Designing a nanobody against a halobacterial DUF5615 protein

The surface this nanobody covers is a patch of helix, strand and loop on a DUF5615 domain-containing protein from Halobacteria. It combines hydrophobic side chains, acidic residues and exposed backbone. All structures and binding effects described here are computed, and none has been measured.

Target sequence: MRILCDQNVPAKYVAAFRDADGVTVATVEDELEHDTADAEIAAHAERNQWVVFTNDEDFFVAGGNHGLLLFDQIEDPQPGDIVQAAQQINEVYANPSEIVESIPGNWV

Starting nanobody: QVQLQESGGGLVQAGGSLRLSCAASGNTSGLYLMGWYRQAPGKEREFVAAISTGGVTKYADSVKGRFTISRDNAKNTVYLQMNSLKPEDTAVYYCASINRGYWGQGTQVTVSS

Numbering runs sequentially along each chain, with no antibody scheme. The binder's L33, A50, S52, V56 and K58 surround the target's F60, while its Y37, F47, K58 and I98 meet the target's V100. Each mutant is compared with the template, the best design so far, which begins as the starting nanobody.

We begin with K to R at position 58, in the binder's CDR2. The lysine lies against target F60 and V100 and hydrogen-bonds to the backbone of H66 and S97. Here the mutation keeps predicted binding about steady, so the template stays. Arginine bonds to the backbone of target F59, F60 and H66 and still touches F60, but gives up S97 and V100. The gains and losses may roughly cancel.

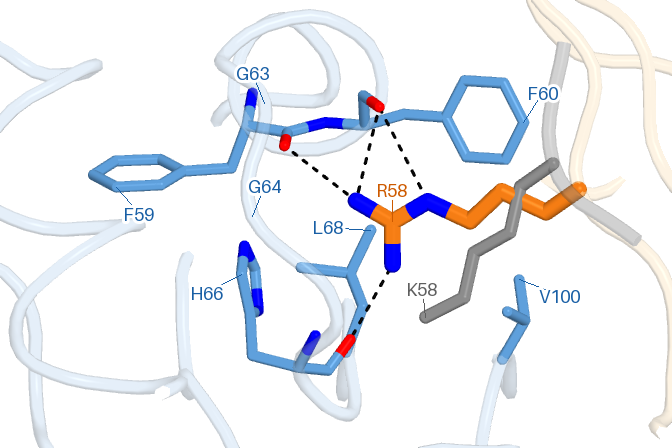
K to R at position 58 near target F59, F60 and H66, with the old side chain gray, the new one orange and target residues blue. These views use one predicted model apiece and draw its polar contacts as dashes; a bond that most other predictions lack is treated as absent in the text.

Next is Y to N at position 32, in CDR1, where the tyrosine rests against target E57. The substitution enhances predicted affinity, and this mutant becomes the template. Asparagine keeps the contact and adds a hydrogen bond to E57. A compact polar group probably suits this acidic neighbor better than a large ring.

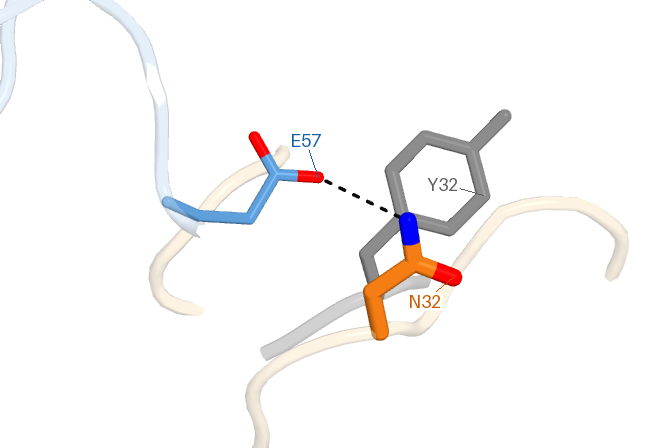
Y to N at position 32, with target E57.

Now take K to E at position 58, replacing the lysine that bonds to the backbone of target H66 and S97. With glutamate present, the binder's hold is expected to loosen greatly. No reliable binding pose emerges. Backbone carbonyls need hydrogen-bond donors, and a carboxylate is an acceptor, which may explain the loss.

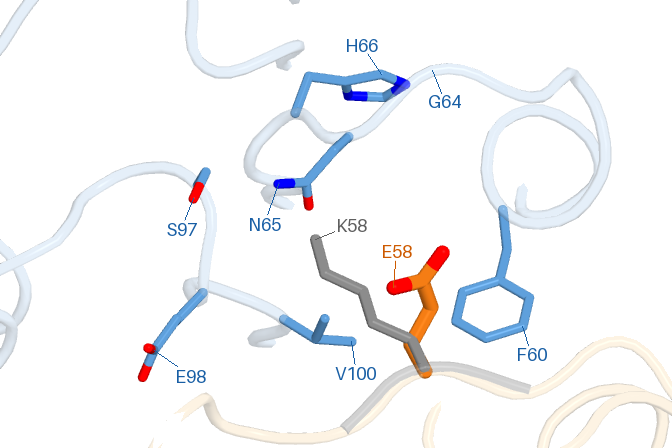
K to E at position 58, laid onto the earlier pose, with target F60, H66 and S97.

Consider L to I at position 33, a CDR1 residue that leans on target F60. The prediction is reduced binding. Isoleucine still touches F60 and also reaches E57, so lost contacts do not explain the result. Its branch, closer to the backbone than leucine's, may fit less comfortably.

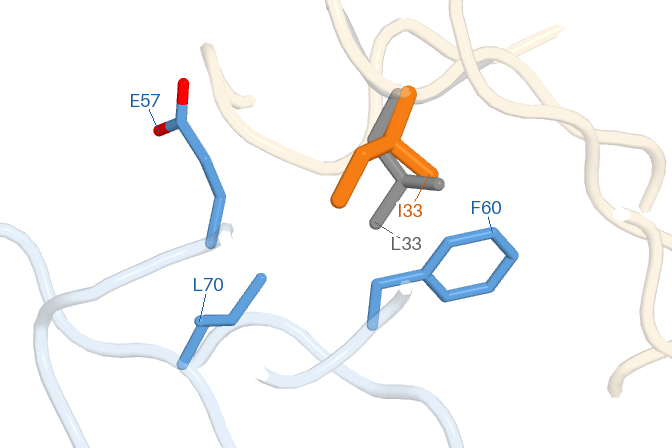
L to I at position 33, with target E57, F60 and L70.

The same leucine, with its contact to target F60, is replaced in L to F at position 33. This mutant should bind far less tightly than the template. The model cannot place it with confidence. Pairing two aromatic rings is often favorable, but this space seems to suit the size and shape of leucine.

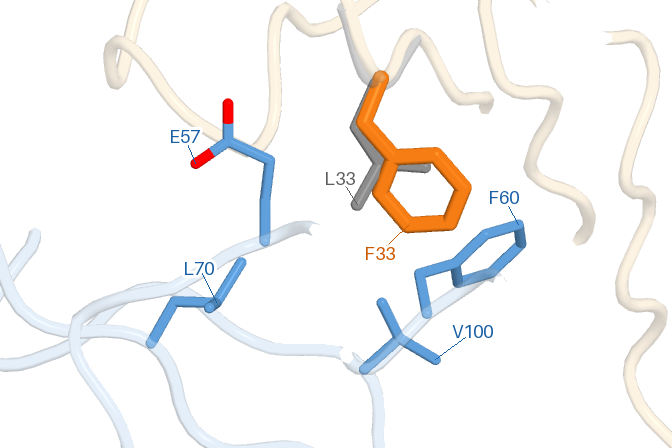
L to F at position 33, laid onto the earlier pose, with target E57, F60 and L70.

In CDR2, A to F at position 50 changes a methyl group that touches target F60. The mutant looks like a large step backward in predicted binding. It has no dependable pose. A plausible reading is that the new ring needs space that the target's ring already occupies.

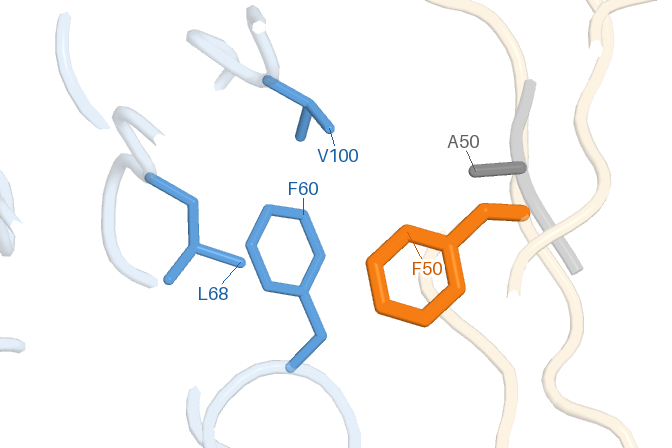
A to F at position 50, with target F60, L68 and V100.

Turn to CDR3 and I to R at position 98. The isoleucine packs against target V100, and its backbone hydrogen-bonds to S102. Here the mutation sharply lowers predicted binding. The arrangement of the complex becomes uncertain, perhaps because a long, charged side chain is a poor partner for a hydrophobic valine.

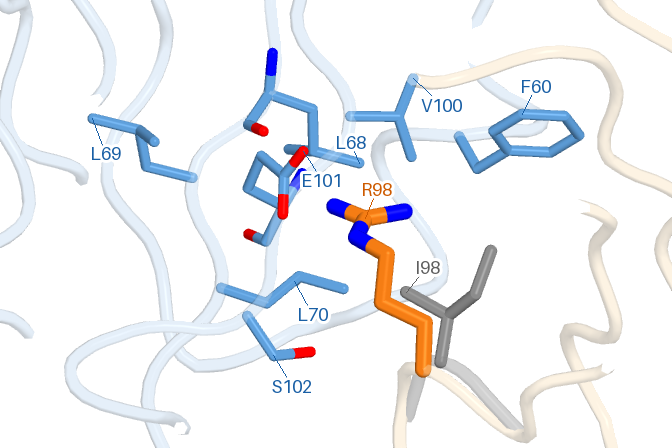
I to R at position 98, laid onto the earlier pose, with target L70, V100 and S102.

With A to V at position 50, we return to the alanine beside target F60. The substitution greatly reduces predicted affinity. Valine still touches F60, and the binder's L33 gains a contact with target E57, so the contacts alone do not account for the drop. Even two extra methyl groups may crowd this spot.

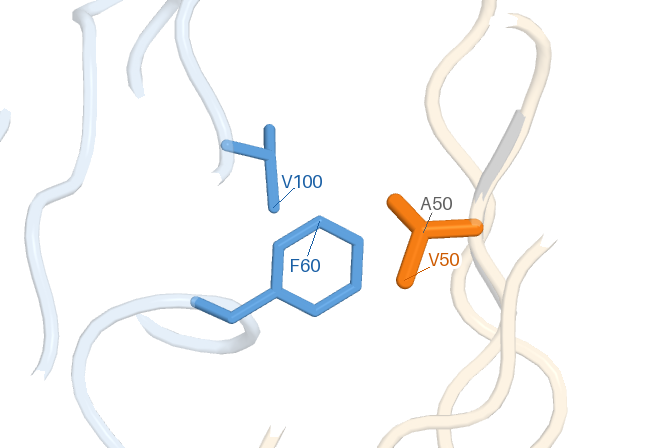
A to V at position 50, with target F60 and V100.

The next mutation is N to K at position 32, where the template's asparagine touches and hydrogen-bonds to target E57. With lysine there, the modelled hold loosens. This happens although lysine stays against E57 and forms a salt bridge with it. Fixing a long, flexible side chain in place and stripping water from its charge may cost more than the pairing returns.

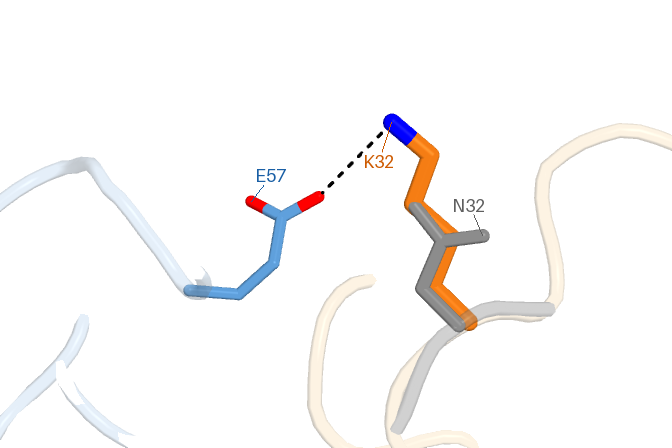
N to K at position 32, with target E57.

We now revisit K to R at position 58, this time on the template carrying N32. The lysine still touches target F60 and V100 and bonds to the backbone of H66 and S97. The prediction this time is reduced binding. Arginine again bonds to the backbone of F59, F60 and H66 while losing S97 and V100. The contacts do not show why this trade fares differently, but in neither setting does arginine improve on lysine.

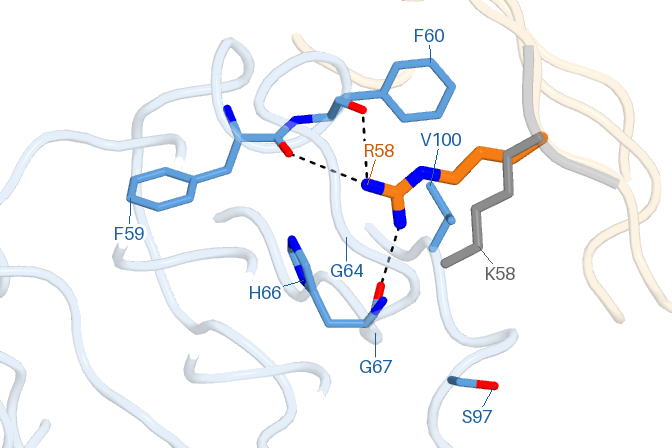
K to R at position 58, with target F59, F60, H66 and S97.

K to I at position 58 puts a branched hydrocarbon where lysine both packs against target F60 and V100 and bonds to the target backbone. This mutant should bind much more weakly than the template. No trustworthy pose is found. Isoleucine can pack, but its side chain has no donor, which suggests that lysine's polar tip matters.

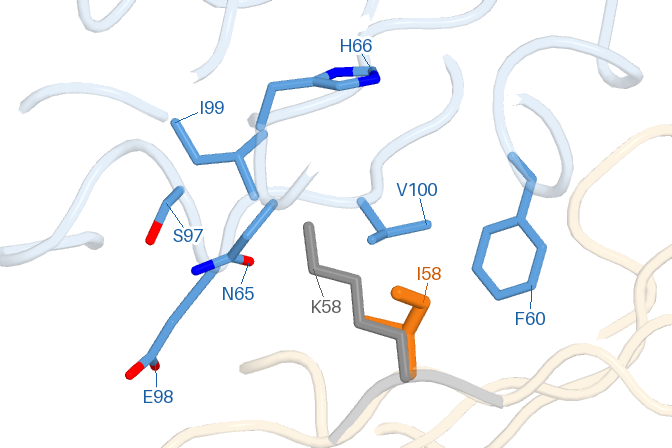
K to I at position 58, laid onto the earlier pose, with target F60, H66, S97 and V100.

Next comes I to K at position 98, again changing the residue that sits against target V100 and bonds through its backbone to S102. In the model, this looks like a major setback. The binder's placement is unresolved, as with arginine. Both results suggest that a long, positive side chain is unwelcome on this part of the target's strand.

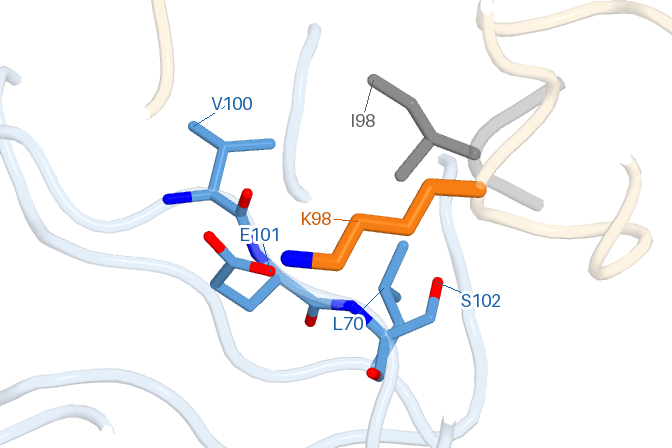
I to K at position 98, laid onto the earlier pose, with target L70, V100 and S102.

N to D at position 32 turns the amide that hydrogen-bonds to target E57 into a carboxylate. Here the mutation leaves predicted binding about level, and the template keeps N32. Aspartate still touches E57, but loses the hydrogen bond and brings like charges together. Since the short asparagine and aspartate both fare better than tyrosine or lysine, compact size may matter more here than charge or that bond.

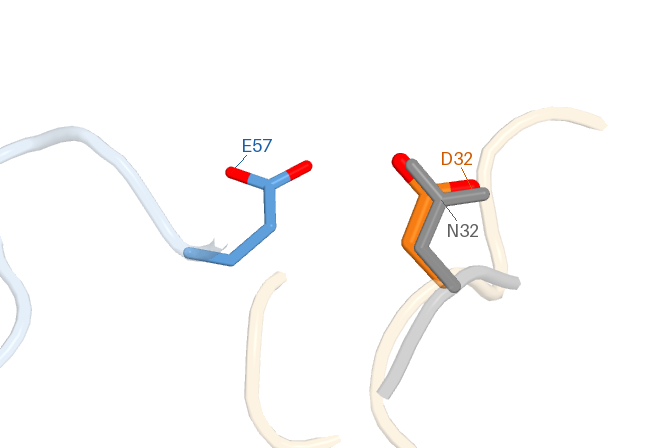
N to D at position 32, with target E57.

Now consider A to L at position 50, at the alanine's contact with target F60. The substitution cuts predicted affinity severely. The model settles on no convincing pose. Phenylalanine, valine and leucine differ in shape but are all larger than alanine, so lack of room is the simplest inference.

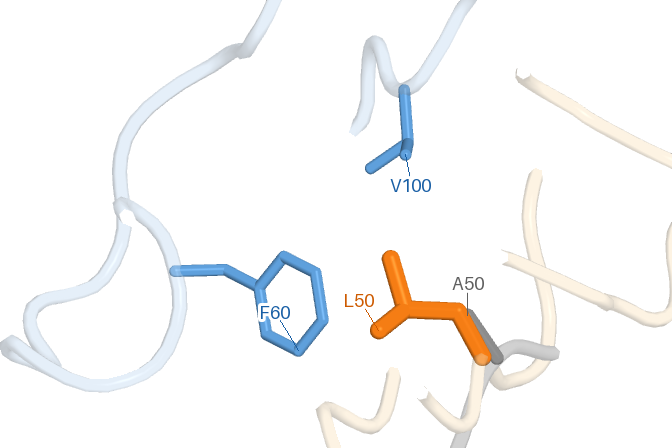
A to L at position 50, with target F60 and V100.

K to L at position 58 is another replacement for the lysine that spans target F60, V100 and the backbone of H66 and S97. With leucine in place, the hold is expected to loosen markedly. The pose is again uncertain. Like isoleucine and glutamate, leucine has no side-chain donor to offer the target's backbone.

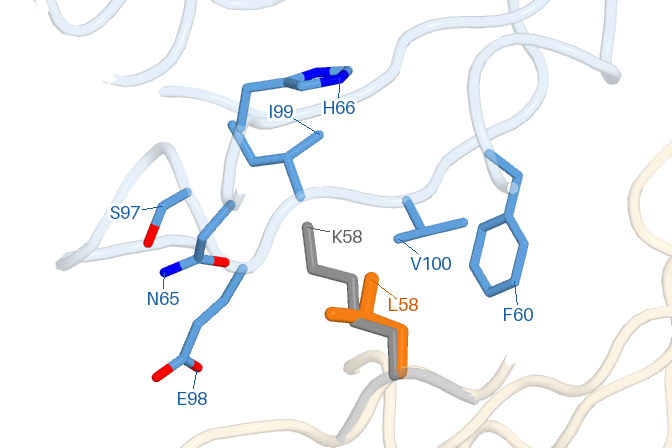
K to L at position 58, laid onto the earlier pose, with target F60, H66, S97 and V100.

Elsewhere in CDR2, S to R at position 52 changes a small residue that borders target F60. The prediction is a steep fall in binding. No credible pose is available to inspect. Arginine may be too bulky for the rim of F60, although one mutant cannot separate size from charge.

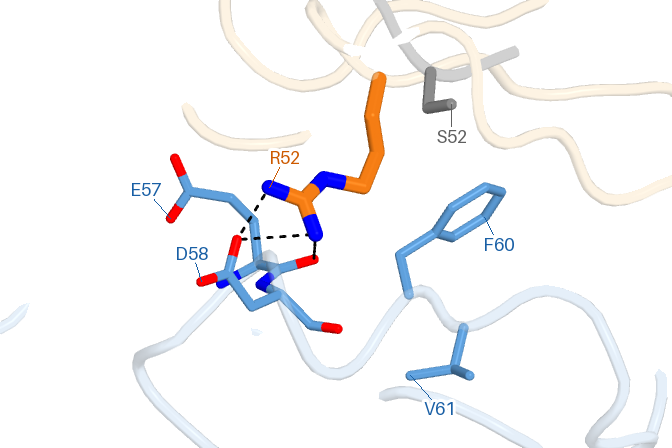
S to R at position 52, with target E57, D58, F60 and V61.

In CDR3, N to Y at position 99 replaces an asparagine that touches target E57. This mutant should bind more tightly than the template, and it is carried forward as the new one. Tyrosine keeps E57, extends to L70 and D72, and hydrogen-bonds to the backbone of N55. The binder's L33 also gains a backbone hydrogen bond to target E57. The ring probably covers surface that asparagine cannot reach, with its hydroxyl as an anchor.

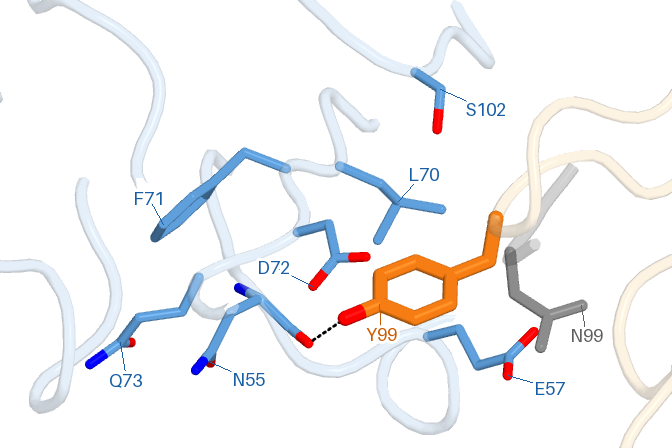
N to Y at position 99, with target N55, E57, L70 and D72.

Y to W at position 99 follows, changing the ring that contacts target E57, L70 and D72 and bonds to the backbone of N55. The mutant looks like a big step backward in computed affinity. Tryptophan touches the same three residues but loses the bond to N55. The missing hydroxyl, the greater bulk or both may be responsible.

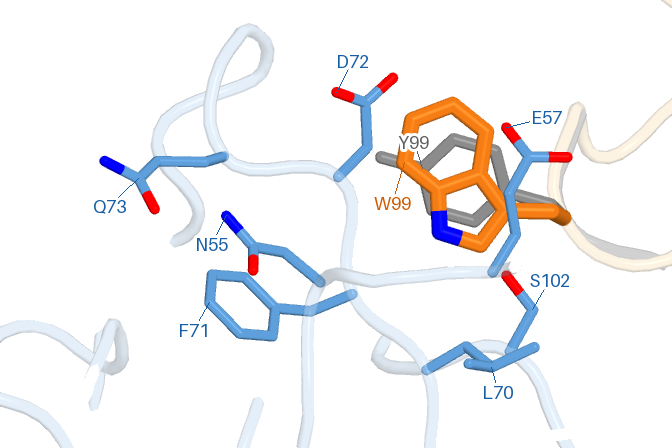
Y to W at position 99, with target N55, E57, L70 and D72.

K to I at position 58 returns on the template carrying N32 and Y99, where lysine retains its contacts with target F60, V100, H66 and S97. Here the mutation strongly lowers predicted binding. This time there is a pose to read: isoleucine touches only F60, while the binder's L33 picks up packing against target E57. The loss of the V100 contact and the backbone bonds fits the idea that this position needs both reach and a donor.

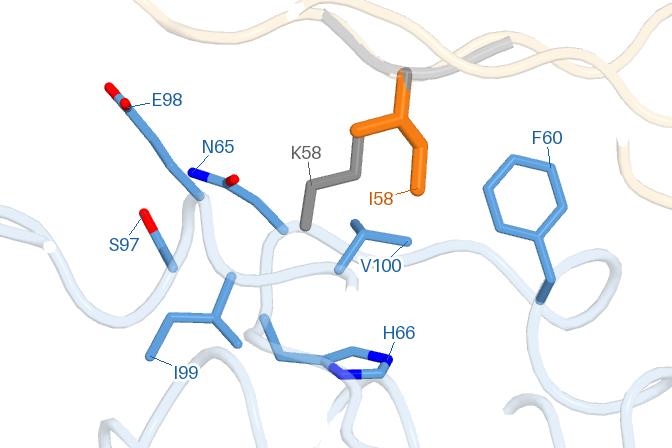
K to I at position 58, with target F60, H66, S97 and V100.

The best design overall therefore carries Y to N at position 32 and N to Y at position 99. Its modelled interface is confident, and it is predicted to bind far better than the starting nanobody.

Final nanobody: QVQLQESGGGLVQAGGSLRLSCAASGNTSGLNLMGWYRQAPGKEREFVAAISTGGVTKYADSVKGRFTISRDNAKNTVYLQMNSLKPEDTAVYYCASIYRGYWGQGTQVTVSS

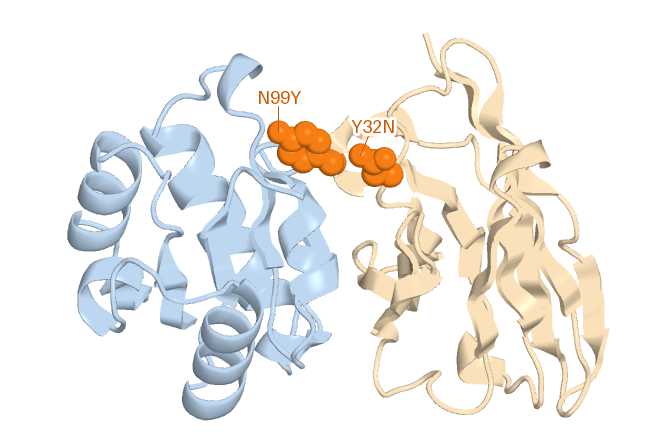
The whole final complex, with the target pale blue, the binder pale orange and the side chains that differ from the start as orange spheres.

What does this target want from a binder? Around its F60, the predictions favor a close fit: leucine at binder position 33 and small residues at 50 and 52. At 58 they favor lysine, which packs along its length and can donate hydrogen bonds to the target backbone, with arginine at best its equal. At 98 they favor the hydrophobic isoleucine against target V100. Near target E57, they favor a short polar residue at 32 and tyrosine at 99, reaching to N55, L70 and D72. The binder's Y37, E44, F47, V56 and D61 also contact the target, but are untested.

The predictions argue against added bulk beside target F60, isoleucine at binder position 33, acidic or purely hydrophobic residues at 58, long positive side chains at 32, 52 and 98, and tryptophan at 99. On this surface they tend to reward a side chain that fits its space over one that simply offers an opposite charge or more hydrophobic area.